# Redesigning an antibody against a Streptomyces STAS domain-containing protein

The target is a STAS domain-containing protein from Streptomyces: MSLPSYPLAGRRVIKVYDVIDIGTMARVESELFPLIRDCSARGVVIDLHAPLLTSTGIDLLLAARDLAVRHGLAWSVVARRPAPHRVTAITGTTYALGLCADLKDALRIATPPTGRC

The starting antibody Fv, with its heavy chain (HC) and light chain (LC) each numbered sequentially: VH: QVQLQQSGPGLVKPSQTLSLTCGISGDSIPGSIILDNWLRQSPSRGLEWLGRTLVSDNPRNDYAVSMKSRITINPDTSRNQFSLQLNSVTPEDTAVYYCARIELDVDEDEYRLYAVWGRGTLVTVSS VL: QSVLTQPPSASGTPGQRVTISCSGSSSNIGSSGVNWYQQVPGKPPKLLIYYNDDRPSGVSDRFSGSKSGTSASLAISGLQSEDEADYYCEAWDDSLSGIVFGGGTKLTVL

All structures here are modelled rather than measured, and every binding outcome is a prediction drawn from them.

## Step 1: HC D57L

What happens when leucine replaces an aspartate in CDR-H2?

Prediction: The modelled interface improves. HC D57 has no steady partner, whereas L57 rests against target M25. Nearby, HC L54 gains contact with target I58 and HC N58 makes a backbone hydrogen bond to target D59, although HC R52 loses its bond to target G92.

Leucine plausibly suits the nonpolar methionine, and removing a negative charge near target D59 may also help. The substitution enters the working design.

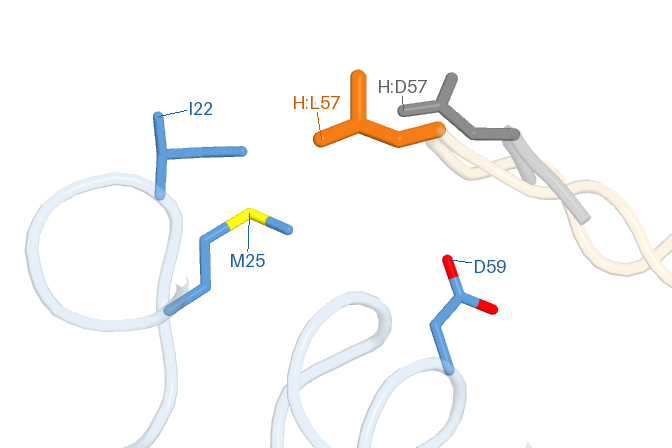
HC D57L beside target I22, M25 and D59, with the old side chain gray, the new one orange and target residues blue. These views use one predicted model apiece and draw its polar contacts as dashes; some don't hold up in repeat predictions, and the text doesn't count them.

## Step 2: HC N58R

How does an arginine fare in the neighboring position?

Prediction: The design ranks about the same. HC R58 trades the asparagine's backbone hydrogen bond for salt bridges to target E29 and D59. Meanwhile, HC S56 loses its hydrogen bond to target D59, so the changes may cancel. The working design keeps HC N58.

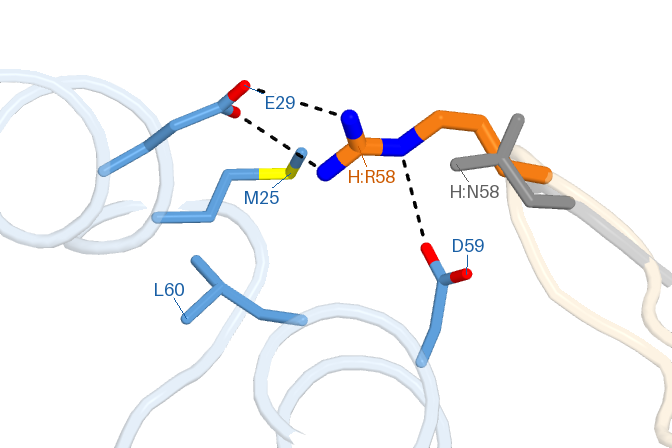
HC N58R with target M25, E29, D59 and L60.

## Step 3: HC N58R with LC S31A, S32N and W92F

What if that arginine arrives with three LC substitutions?

Prediction: The combination is predicted to be helpful. This time HC R58 keeps the backbone hydrogen bond to target D59, adds a salt bridge to it and lies against target A63. HC L57 loosens its contact with target M25.

LC A31 gives up the serine's contacts with target R116 and, like LC N32, only grazes the target near A89. LC F92 meets target G92 as the tryptophan did. Since the arginine alone makes no clear difference, the LC changes seem to matter, but none can be singled out. All four substitutions carry forward.

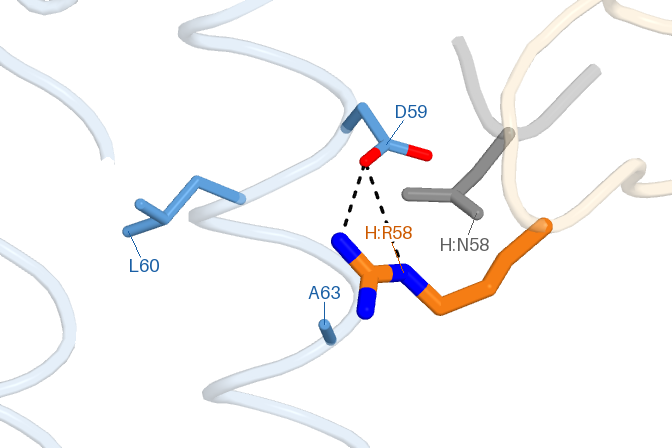
HC N58R with target D59, L60 and A63.

## Step 4: HC L35F, L57W and R58I with LC Y51P

What do two larger aromatics, an isoleucine and a proline do together?

Prediction: They bring a large predicted loss. HC F35 reaches target T91 and T93, and HC W57 meets target M25, but HC I58 loses all the arginine's contacts. LC Y51 spans target R86, A89 and I90, while proline packs only against I90 and makes a backbone hydrogen bond to R86. Either reduction in contact could contribute, and the set is dropped.

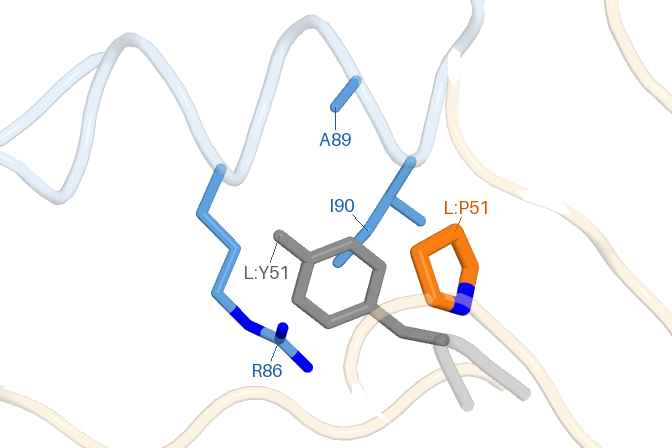
LC Y51P with target R86, A89 and I90.

## Step 5: LC Y51V

What is the effect of changing only this CDR-L2 tyrosine, to valine?

Prediction: The modelled interaction gets much weaker. LC V51 still touches target I90 but no longer reaches R86 or A89. The likely explanation is that a broad ring covers this stretch of helix in a way a short, branched side chain cannot. The tyrosine stays.

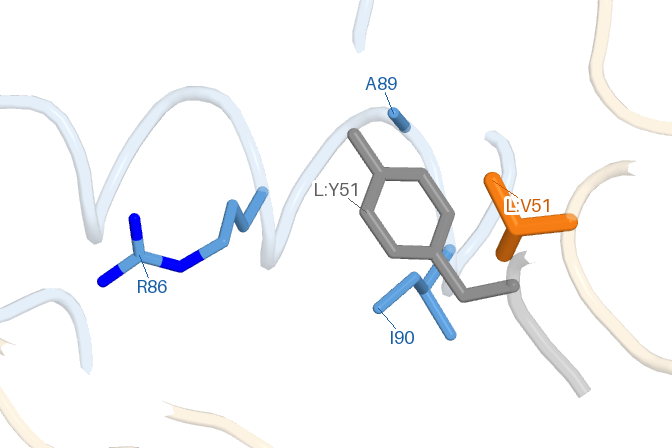
LC Y51V with target R86, A89 and I90.

## Step 6: HC L113F

How does phenylalanine compare with leucine at this CDR-H3 position?

Prediction: It ranks worse. Both residues merely brush target I90, so the ring adds little. Elsewhere, LC Y51 loses contact with that isoleucine, and HC R58 and R60 lose their salt bridges to target D59 and D66. The extra bulk may shift how the antibody sits. The working design retains leucine.

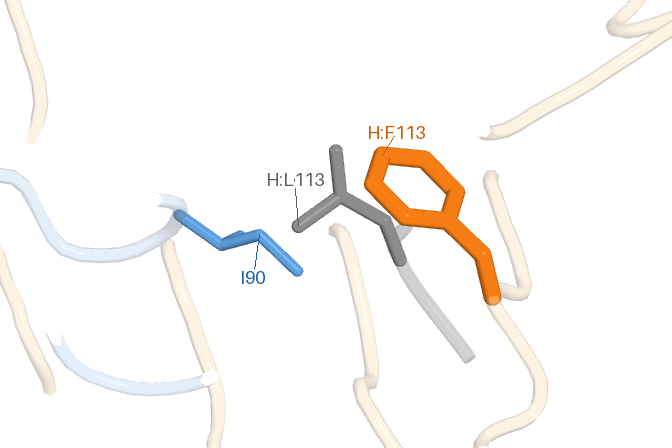
HC L113F with target I90.

## Step 7: HC L57S, R58M and R60I with LC Y51L

What follows from changing three CDR-H2 residues along with the LC tyrosine?

Prediction: The modelled interface deteriorates sharply. The substitutions remove the arginines paired with target D59 and D66, plus the ring covering target R86, A89 and I90. The resulting complex cannot be placed reliably, so there are no new contacts to interpret. Nothing is kept.

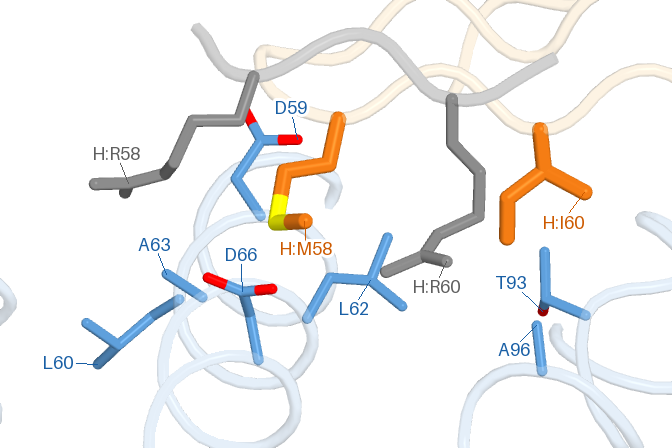
HC R58M and R60I with target residues including D59, L62, A63 and D66.

## Step 8: HC S56T

Does one extra methyl group in CDR-H2 matter?

Prediction: It gives a predicted gain. HC T56 hydrogen-bonds to target D59 and sits against it, just as serine does, so the contacts do not explain the difference. Threonine's branching may hold the hydroxyl in a useful orientation. It joins the working design.

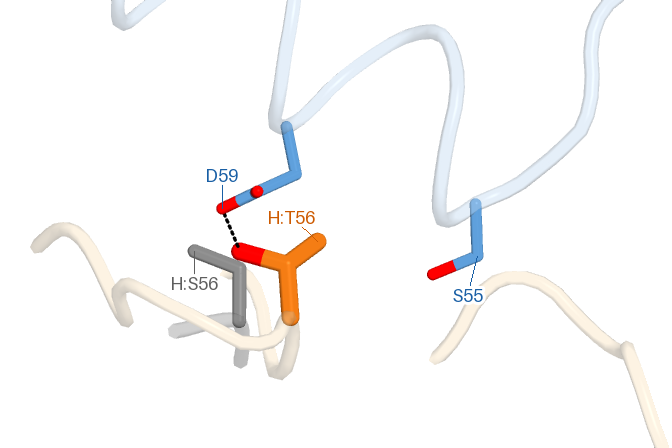
HC S56T with target S55 and D59.

## Step 9: HC L104F and Y111S with LC F92W and S97R

How does the design respond to changes in both CDR3 loops?

Prediction: The set is predicted to be very harmful. HC F104 keeps target V87 and I90 but exchanges T91 for R86. HC S111 hardly reaches target R86, where the tyrosine covered both R86 and I90. LC W92 still meets target G92, and LC R97 settles against target Y95. Reduced cover around target I90 and T91 is one possible cause, though no substitution is isolated. The working design is unchanged.

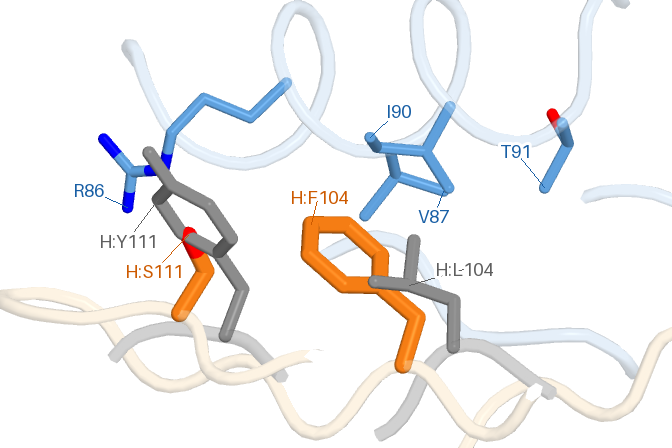
HC L104F and Y111S with target R86, V87, I90 and T91.

## Step 10: HC G31R, E108D and Y111S with LC Y51I

What if two tyrosines are replaced, an acid is shortened and an arginine is added?

Prediction: This variant ranks far worse. HC R31 and D108 find no steady partner, though their predecessors made only faint contact. HC S111 loses target I90, LC I51 loses target R86, and HC L104 comes away from target T91. Thinner packing on this helix is a reasonable suspect, as in step 5. All four are set aside.

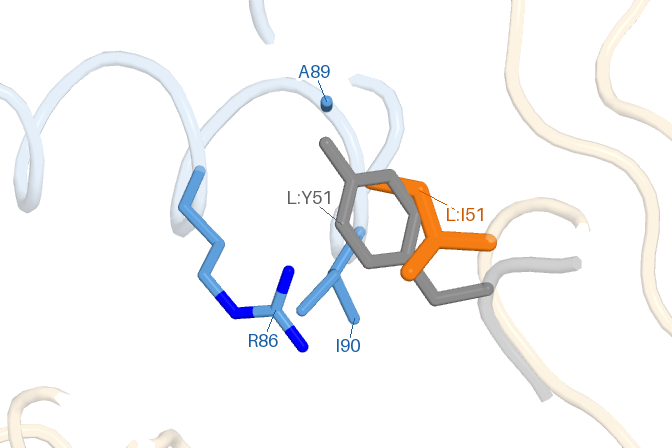
LC Y51I with target R86, A89 and I90.

## Step 11: HC G31L, L35Q, T56H and R60L

What comes of two substitutions each in CDR-H1 and CDR-H2?

Prediction: The modelled interaction gets weaker. HC H56 loses the hydrogen bond to target D59, and HC R58 loses its salt bridge there. HC L60 still touches target L62 but cannot pair with D66. HC Q35 only skims target T91, and HC L31 has no stable contact. New contacts from HC E108 apparently do not compensate, and the set is discarded.

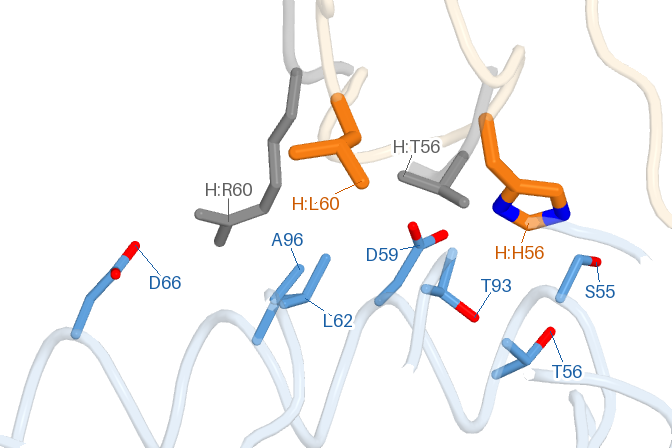
HC R60L and T56H with target residues including S55, D59, L62 and D66.

## Step 12: HC T56S, L57D, R58S and D107S

What happens when two positions revert to their starting residues and two others become serine?

Prediction: The result is a large predicted loss. HC S56 keeps the hydrogen bond to target D59, but HC D57 leaves target M25, and HC S58 loses target E29, D59 and A63. HC S107 gives up only a faint touch on target L52. The outcome fits the idea that this acidic patch disfavors a more negative CDR-H2. The working design stands.

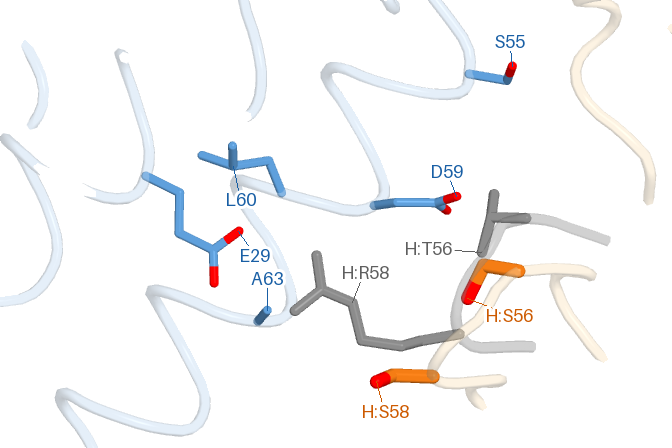
HC R58S and T56S with target E29, S55, D59, L60 and A63.

## Step 13: HC I33V, D107Y and Y111R with LC Y51H

How do arginine and histidine fare at the tyrosine positions, alongside a new tyrosine and a valine?

Prediction: Together they are predicted to be harmless, with no clear gain. HC V33 loses target T54, while HC Y107 picks up target L52 and T54. HC R111 keeps only target R86, and LC H51 only target I90.

Other residues may make up the difference: HC E110 and LC D54 form polar contacts with target R86, and HC L113 closes on target I90. The set is not adopted.

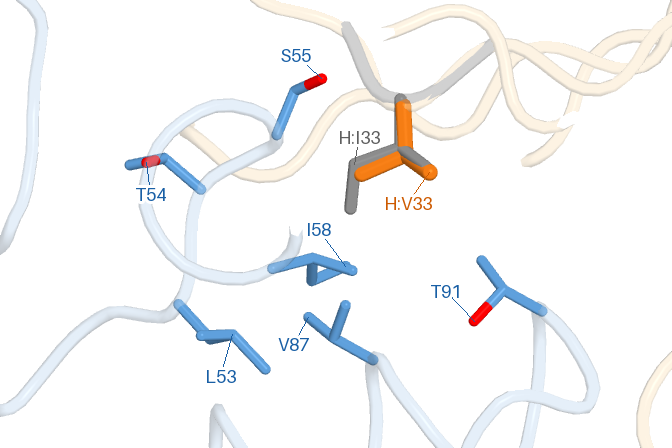
HC I33V with target residues including T54, S55, I58 and T91.

## Step 14: HC V106I

What does a slightly longer branched side chain do in CDR-H3?

Prediction: The ranking is essentially unchanged. HC I106 lies against target L52 and V87, as valine does, and LC A31 gains contact with target R116. The site seems to accept either residue, and the working design keeps valine.

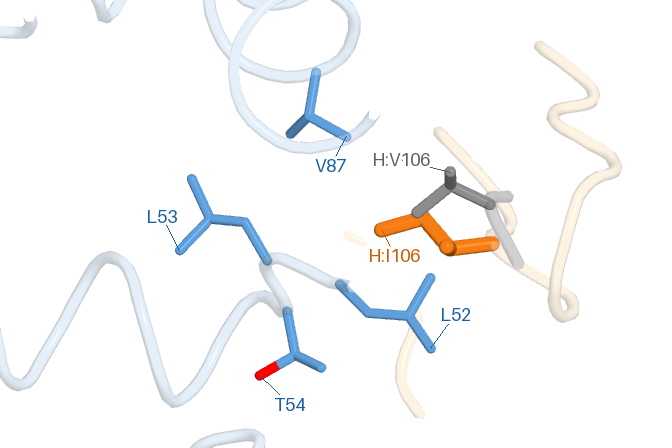
HC V106I with target L52, L53, T54 and V87.

## The final design

The best design is the one reached in step 8, which ranks far better than the start in the predictions. It carries HC S56T, D57L and N58R with LC S31A, S32N and W92F, and its interface is modelled with confidence.

Its sequence is: VH: QVQLQQSGPGLVKPSQTLSLTCGISGDSIPGSIILDNWLRQSPSRGLEWLGRTLVTLRPRNDYAVSMKSRITINPDTSRNQFSLQLNSVTPEDTAVYYCARIELDVDEDEYRLYAVWGRGTLVTVSS VL: QSVLTQPPSASGTPGQRVTISCSGSSSNIGANGVNWYQQVPGKPPKLLIYYNDDRPSGVSDRFSGSKSGTSASLAISGLQSEDEADYYCEAFDDSLSGIVFGGGTKLTVL

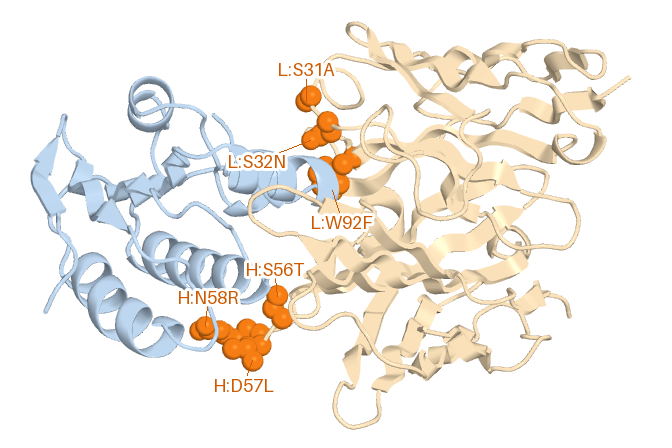
The final complex, with the target pale blue, the binder pale orange and side chains that differ from the start as orange spheres.

## What this target wants from a binder

Around the target's acidic E29, D59 and D66, the predictions favor a positively charged CDR-H2, with arginines at HC 58 and 60. The benefit of HC R58 appears only alongside the LC substitutions. They also favor a small hydroxyl side chain at HC 56, preferably threonine, for target D59, and a nonpolar leucine at HC 57 for target M25.

Along target R86 to T91, they favor broad coverage: tyrosines at LC 51 and HC 111, supported by aliphatic residues at HC 33, 35, 104 and 106. At the end of that helix, HC R52 hydrogen-bonds to the target backbone and LC F92 rests on target G92.

The predictions argue against an acid at HC 57, phenylalanine at HC 113 and especially valine at LC 51. With less certainty, because the evidence comes from combined substitutions, they also disfavor other aliphatic residues or proline at LC 51, serine at HC 111, and removing the arginine at HC 58 or 60.